Scientist: The target is a hemerythrin-like domain-containing protein from Oxalobacteraceae, possibly just one domain of it. The site is a mostly helical surface, and the design is an 88-residue minibinder.

Target: MQAVKWSPEMSVGVAAMDDAHRALLEELSRLGAAPDDQFATGFLALIAAVERDFRNEEELMEQIDFPALRCHREQHARALSGLHHVAPRVMRGDLAAGREAAKLLPQWFLVHLSTMDVALAAALDAAGLLTQ

Starting binder: SREREIAERIAELMFAFLRELGIESRLKPRFIEGVEIILEDVEIAIEFLESLRELVEDMVDYEKIKSESARELLEFIDEVLEELRRER

Predicted starting complex, target first:
Amino acid sequence: MQAVKWSPEMSVGVAAMDDAHRALLEELSRLGAAPDDQFATGFLALIAAVERDFRNEEELMEQIDFPALRCHREQHARALSGLHHVAPRVMRGDLAAGREAAKLLPQWFLVHLSTMDVALAAALDAAGLLTQ
Amino acid sequence: SREREIAERIAELMFAFLRELGIESRLKPRFIEGVEIILEDVEIAIEFLESLRELVEDMVDYEKIKSESARELLEFIDEVLEELRRER
Repeated sequence: MQAVKWSPEMSVGVAAMDDAHRALLEELSRLGAAPDDQFATGFLALIAAVERDFRNEEELMEQIDFPALRCHREQHARALSGLHHVAPRVMRGDLAAGREAAKLLPQWFLVHLSTMDVALAAALDAAGLLTQ
Repeated sequence: SREREIAERIAELMFAFLRELGIESRLKPRFIEGVEIILEDVEIAIEFLESLRELVEDMVDYEKIKSESARELLEFIDEVLEELRRER
């Protein structure tokens, strides 16, 4: 499974979202290269980065009363629930579970970006808020 | 593969729908890659497709449009969900 690197085509035209997405992919790349004795700490750092990205997006959706907020928030919650379910296993030394989740998350992110985040960015554009 | 064929069909319909909404995205190849991998796990695939179905329905309701691509996408998602639920 190839590592997902940020590329210009992933830009949604909202700087705050693009910056967070780039940071998230960088955290995933660092975690994928992390040795076993650093992986658990890195996995917790990844969860924090995901929580920060999702919180920022949900705040933008609330600001414009975005109609798909419920669905977008639900996708965020499912992704975090999966990570939080895996985290105790990683902390007990089951690193394979964590490495598998770290390989899947970038694929989920590409799908989420391509649908939910581009729809949010289009709504922000219509409201005149592209540069927050 | 079956996962690839499903991913490509979903992408064709999804990106046609996005274009109807005025959203131009160059992420179709990356979307296909992601969906293909997601479909390898039955439980994750079901959750993903249910969420995608809800997104499409919400966007249709918000835009108040008649979209053939959205209708076909929802029908195809339902077909795939039925197949996956039988294999659980």

Colleague: All structures and outcomes here are computed predictions, untested by experiment. Substituted positions are always the binder's, and the residues they touch are the target's. Each mutant is compared with the template, the best design so far.

Scientist: True or false: Gly34Ala + Asp58Ile makes it a weaker binder.

Colleague: False, it is predicted to bind more strongly, and becomes the template. In helix 2, Ala34 rests on Gln107 and Leu110, where glycine made little contact. In helix 3, Ile58 trades aspartate's salt bridge to Arg70 for packing on Cys71, keeping Ala68. Added nonpolar contact may explain the gain, but neither substitution is isolated.

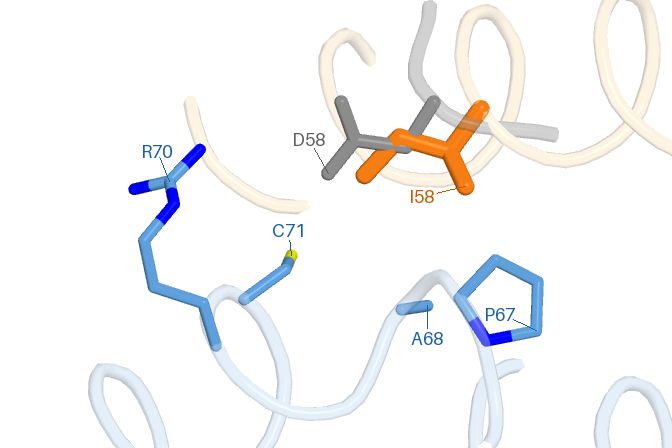
Asp58Ile, with the old side chain gray, the new one orange, and target Pro67, Ala68, Arg70 and Cys71 blue. The close-ups each come from a single predicted structure, whose polar contacts are dashed; a bond that most other predictions lack is treated as absent in the text.

Scientist: True or false: Leu52Phe would boost affinity.

Colleague: False; predicted affinity stays level. Leu52 in helix 3 lies against Thr115, which the larger ring only grazes. The template keeps leucine.

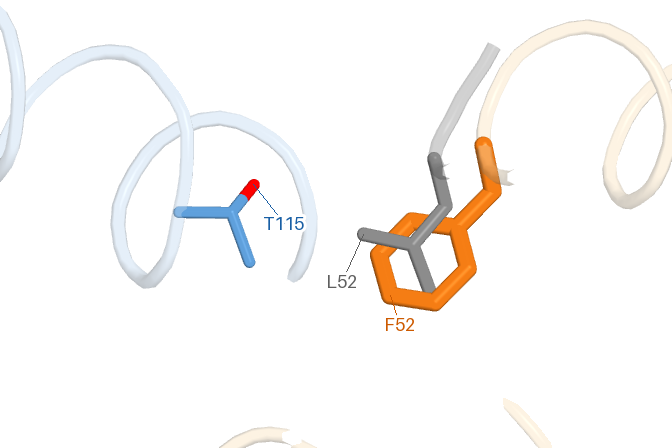
Leu52Phe beside target Thr115.

Scientist: Tell me if Ala34Val compromises binding.

Colleague: Yes, predicted binding is severely compromised. No reliable bound structure emerges, so I can only infer that branched valine is too bulky for alanine's place against Gln107 and Leu110. It also suits helices less well. Alanine stays.

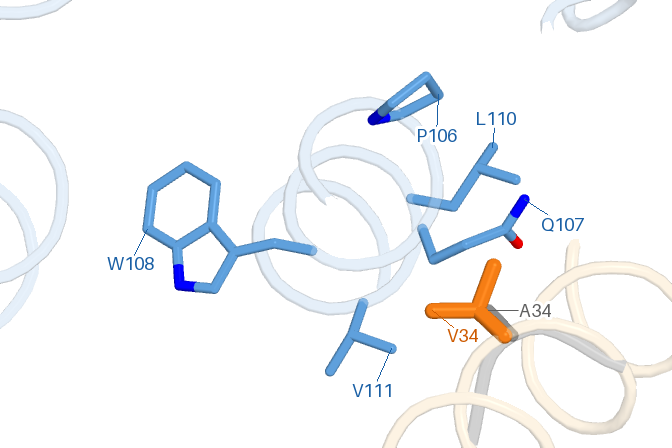
Ala34Val, laid onto the template's pose, near target Gln107, Leu110 and Val111.

Scientist: Does Leu27Trp + Ala34Gly + Ile44Leu improve binding, or is it a liability?

Colleague: It's a large predicted liability, with no dependable pose. In the template, Leu27 of helix 2 touches Glu9, Met10 and Leu113, and Ile44 of helix 3 touches Leu104. The starting binder docks with Gly34, so crowding by tryptophan is a plausible suspect, though the effects can't be separated.

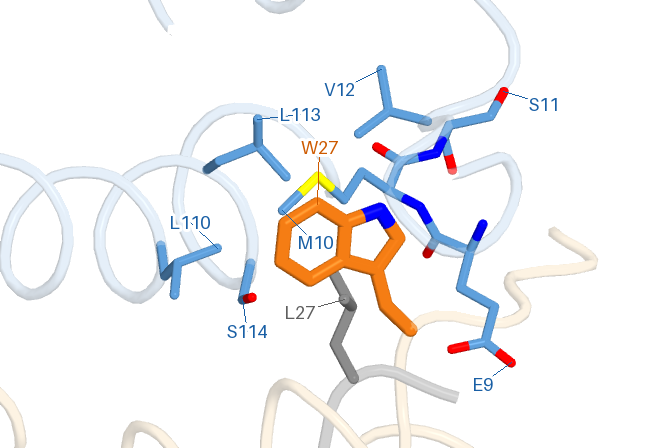
Leu27Trp among target Glu9, Met10, Leu113 and Ser114.

Scientist: Gain, loss or no change from Leu18Tyr?

Colleague: A large predicted gain, making this the template. Leu18 in helix 1 hardly reaches Ser114 and Val118. Tyrosine packs against Val118 and hydrogen-bonds to the Ser114 backbone, so its longer aromatic side chain seems to close a gap. Elsewhere, binder Glu47 picks up target Arg78, while binder Ile23 leaves Val118.

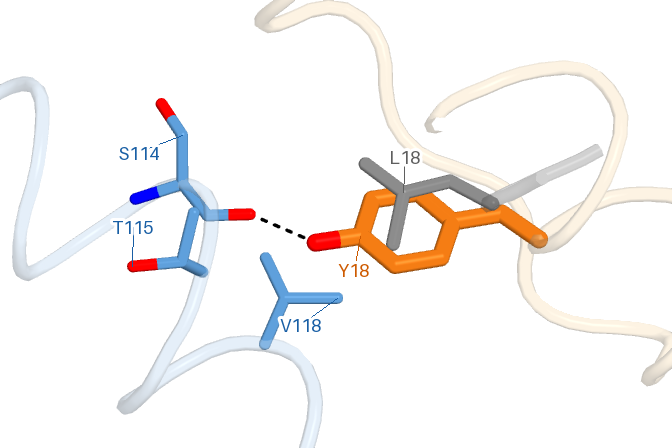
Leu18Tyr beside target Ser114, Thr115 and Val118.

Scientist: True or false: Val35Leu + Ile37Val + Asp41Glu weakens binding.

Colleague: False, modelled binding strengthens, and all three enter the template. In helix 2, Leu35 settles on Val111, which valine only brushed, and Val37 keeps the Gln107 contact. In the following loop, Glu41 reaches Leu104, whereas aspartate had no steady partner. Longer reach may help, but the credit belongs to the set.

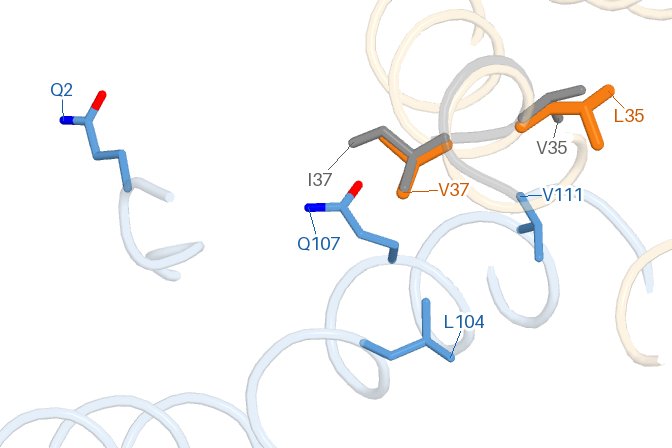
Ile37Val and Val35Leu near target Leu104, Gln107 and Val111.

Scientist: True or false: Leu27Val + Glu41Asp + Leu52Phe would raise affinity.

Colleague: False; computed affinity stays level, and the template stands. Val27 gives up Met10 and Leu113, Asp41 loses Leu104, and Phe52 keeps Thr115. Binder Met14 and Phe48 gain contact with target Thr115, which might offset the losses.

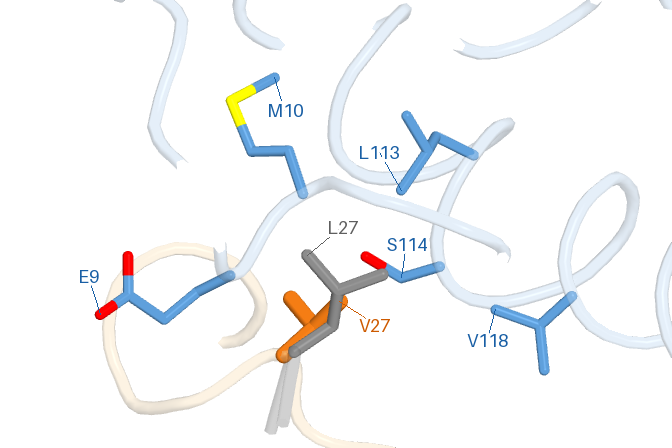
Leu27Val near target Glu9, Met10, Leu113 and Ser114.

Scientist: Tell me if Ala34Lys + Phe48Tyr + Glu54Ser compromises binding.

Colleague: Yes, it is predicted to suffer badly, so the mutant is dropped. Yet Lys34 adds a hydrogen bond to Gln107, and Tyr48 in helix 3 bonds to Thr115 and the Val111 backbone. Against that, Ser54 loses glutamate's salt bridge to Arg70, and binder Ile38 comes off Val111. Fitting larger polar groups into a close interface may cost more than their bonds repay, but no single cause is established.

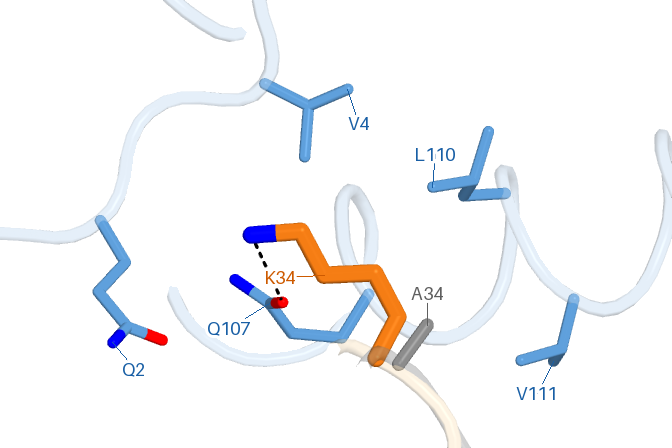
Ala34Lys near target Val4, Gln107 and Leu110.

Scientist: Is Arg30Asn + Glu33Pro + Phe48Ile an improvement or a liability?

Colleague: Neither; it's predicted to be neutral and isn't kept. In helix 2, Asn30 touches Leu110 but forfeits arginine's salt bridge to Glu9 and hydrogen bond to Ser7. Pro33, like glutamate, only skims Gln107. Ile48 holds Val111 and exchanges Gln75 for Trp108. Arginine's polar links appear dispensable in this combination.

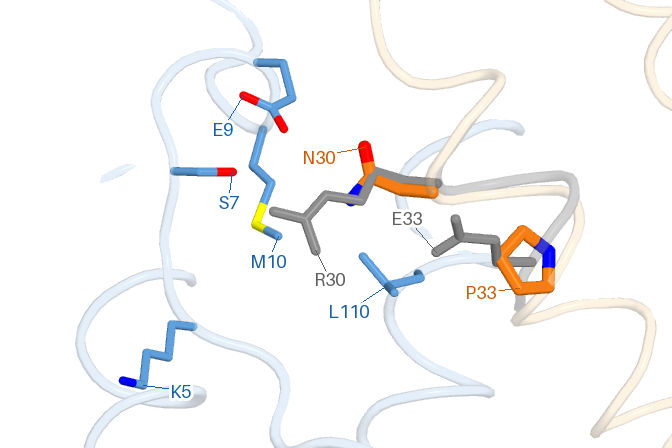
Arg30Asn and Glu33Pro with target Ser7, Glu9 and Leu110.

Scientist: Gain, loss or no change from Glu33Asp?

Colleague: No change in predicted binding, or in the template. Either acid scarcely meets Gln107, so shortening the side chain probably removes little that matters.

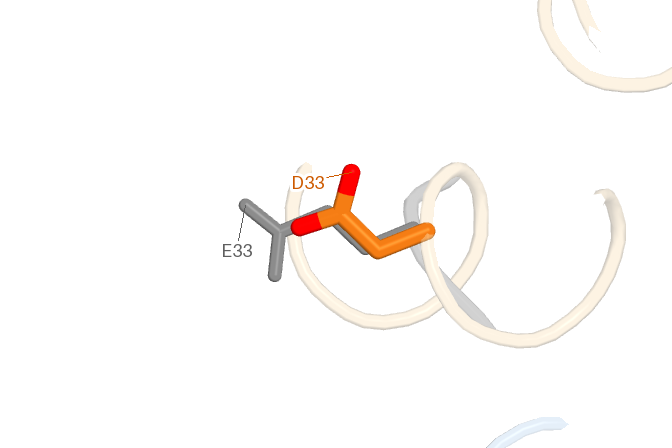
Glu33Asp, with no target residue close enough to be drawn.

Scientist: True or false: Tyr18Phe + Phe48Asn makes a weaker binder.

Colleague: False; its modelled binding barely shifts. Phe18 still covers Val118 without the hydrogen bond to Ser114, suggesting that the ring matters more than the hydroxyl. Asn48 loses most of the packing on Gln75 and Val111, and the contacts don't explain why that is tolerated. The template is unchanged.

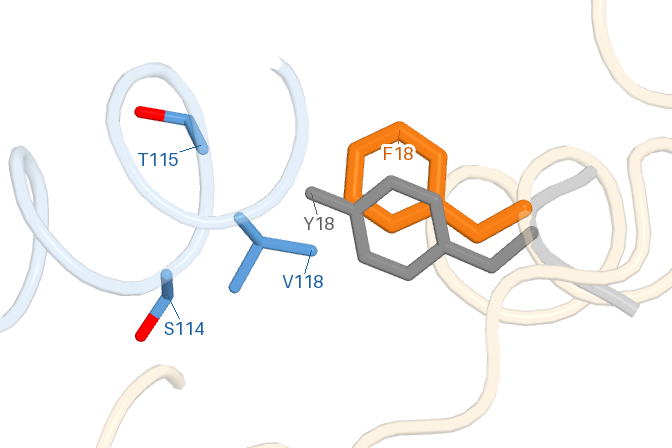
Tyr18Phe beside target Ser114, Thr115 and Val118.

Scientist: True or false: Glu54Asp would boost affinity.

Colleague: False; expected affinity holds level, and Glu54 stays in helix 3. The shorter aspartate retains Cys71 but loses the salt bridge to Arg70. That bridge seems to contribute little, as is common where water competes for surface charges.

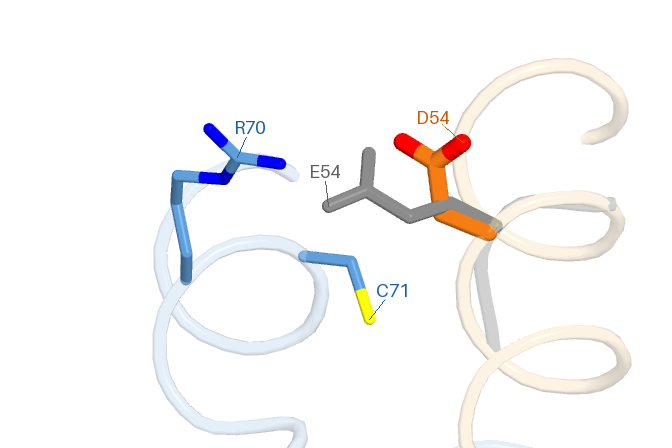
Glu54Asp beside target Arg70 and Cys71.

Scientist: Tell me if Tyr18Met + Phe31His + Ala34Phe compromises binding.

Colleague: Yes, the prediction is far worse, with no trustworthy complex to inspect. The mutant removes the ring beside Val118, puts polar histidine where Phe31 of helix 2 covers Val111, Ser114 and Thr115, and greatly enlarges position 34. Crowding there would agree with Ala34Val, but any of the three could contribute.

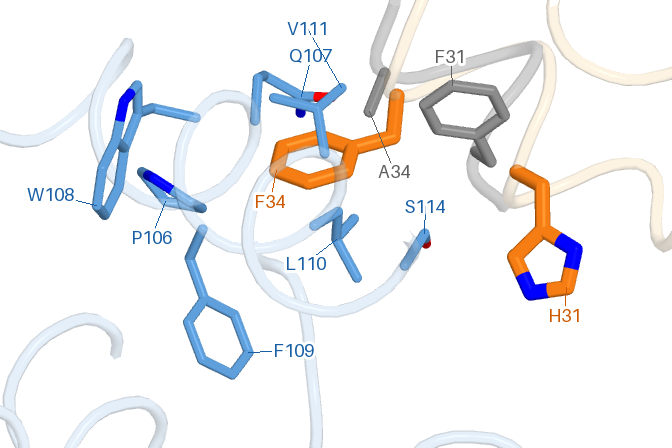
Ala34Phe and Phe31His, laid onto the template's pose, near target Gln107, Leu110, Val111 and Ser114.

Scientist: Does Ile23Val + Leu52Phe + Ile58Leu help binding, or hurt it?

Colleague: Neither; it's computed to be neutral, so the template remains. In the loop after helix 1, Val23 loosens the contact with Ala122. Phe52 stays on Thr115, and Leu58 keeps Ala68 but loses Pro67. These nonpolar positions seem forgiving about shape.

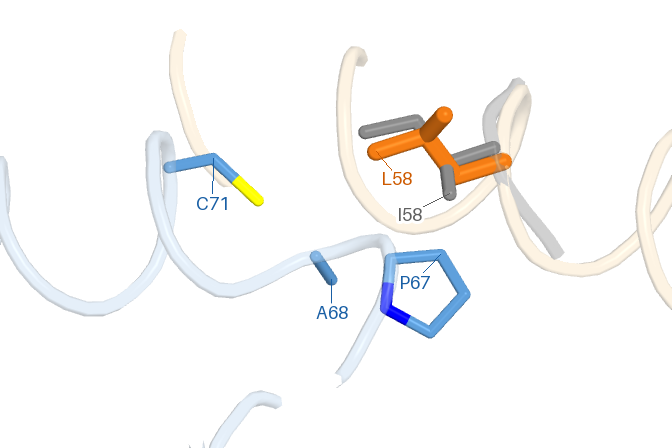
Ile58Leu near target Pro67, Ala68 and Cys71.

Scientist: Gain, loss or no change from Leu35Met + Phe48Leu?

Colleague: No predicted change, and neither is carried forward. Met35 takes over the contact with Val111, while Leu48 retains Gln75 and Val111 and adds Trp108. Other hydrophobic side chains apparently cover this patch about as well.

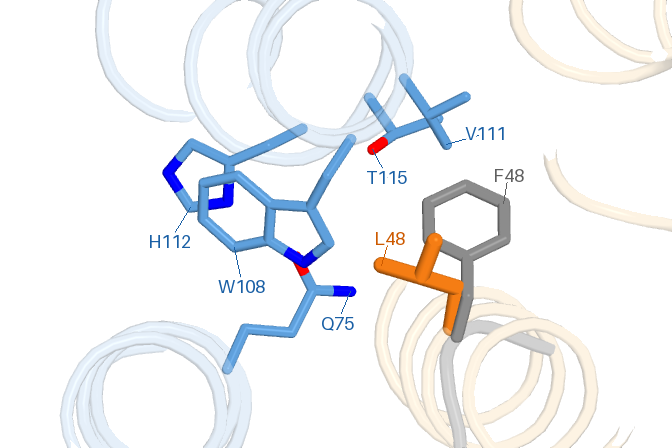
Phe48Leu among target Gln75, Trp108 and Val111.

Scientist: True or false: Ile23Tyr + Glu41Tyr weakens the binder.

Colleague: False; predicted binding hardly moves, and the template holds. Tyr23 extends beyond Ala122 to Val118 and Ala119, while Tyr41 keeps Leu104 and hydrogen-bonds to Glu100. However, binder Leu55 and Met59 lose target Ala119, so the new contacts may just replace old ones.

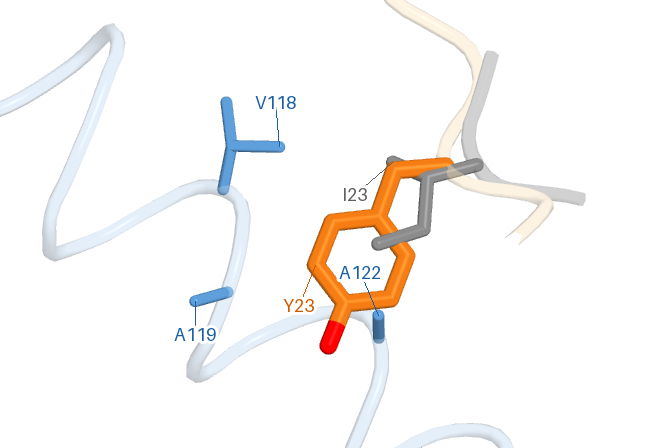
Ile23Tyr beside target Val118, Ala119 and Ala122.

Scientist: True or false: Arg26Tyr would increase affinity.

Colleague: False; modelled affinity stays about the same, and arginine remains. From its loop, Arg26 hydrogen-bonds to the Pro8 backbone and leans on Glu9. Tyrosine merely grazes Glu9, which suggests those contacts carry little weight.

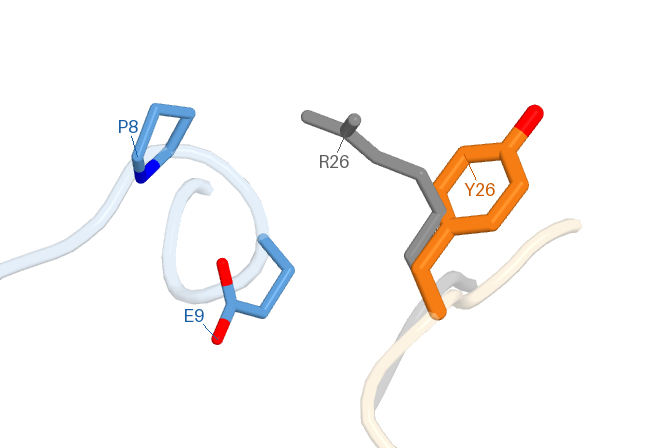
Arg26Tyr beside target Pro8 and Glu9.

Scientist: Tell me if Ile44Leu + Ile58Ala + Asp61Glu compromises binding.

Colleague: No, predicted binding is intact, though no better. Along helix 3, Leu44 firms up a marginal contact with Leu104, Ala58 keeps Ala68 but loses Pro67, and neither acid at position 61 has a steady partner. Isoleucine's full bulk at 58 seems unnecessary here.

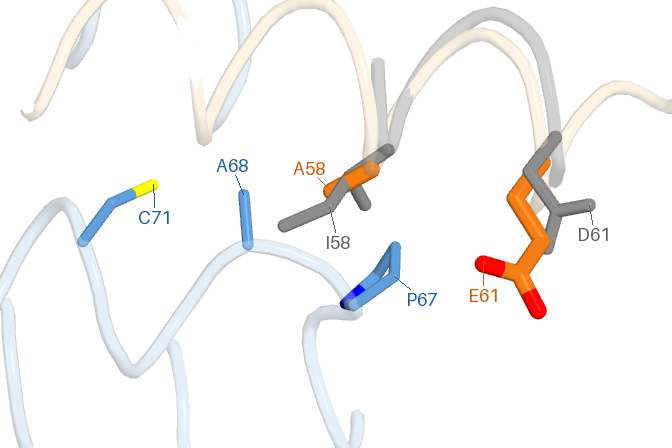
Ile58Ala and Asp61Glu with target Pro67, Ala68 and Cys71.

Scientist: Which design is best overall?

Colleague: The template carrying Leu18Tyr + Gly34Ala + Val35Leu + Ile37Val + Asp41Glu + Asp58Ile. It is predicted to bind far better than the start, with a confidently modelled interface.

Its sequence: SREREIAERIAELMFAFYRELGIESRLKPRFIEALEVILEEVEIAIEFLESLRELVEIMVDYEKIKSESARELLEFIDEVLEELRRER

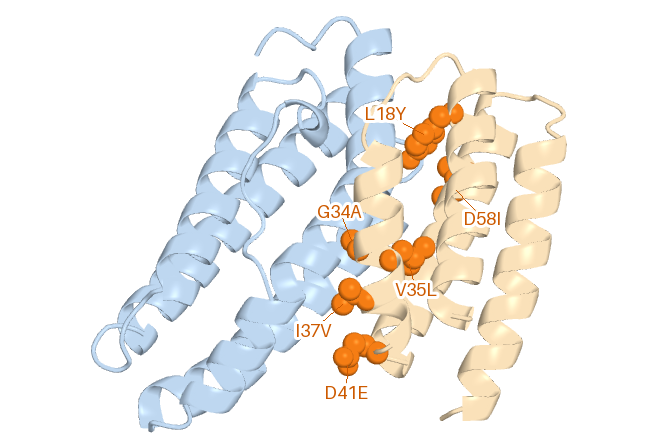
The final complex, with the target pale blue, the binder pale orange, and side chains that differ from the start as orange spheres.

Scientist: What does this target want from a binder?

Colleague: The predictions favor close, largely nonpolar packing along the target's helical stretch from Leu104 to Ala122. The clearest preferences are an aromatic ring at binder position 18, against Val118, and a small alanine at 34, against Gln107 and Leu110. Binder Leu27, Phe31, Ile38 and Leu55 make broad contacts too, though their individual worth isn't isolated. Hydrophobic side chains suit position 35, facing Val111, and 58, facing Ala68, with latitude in shape.

The binder's polar links from positions 26, 30 and 54 look negotiable, and extra hydrogen bonds guarantee nothing. The predictions argue against enlarging position 34 and, less certainly because they come with other substitutions, against tryptophan at 27 or histidine at 31.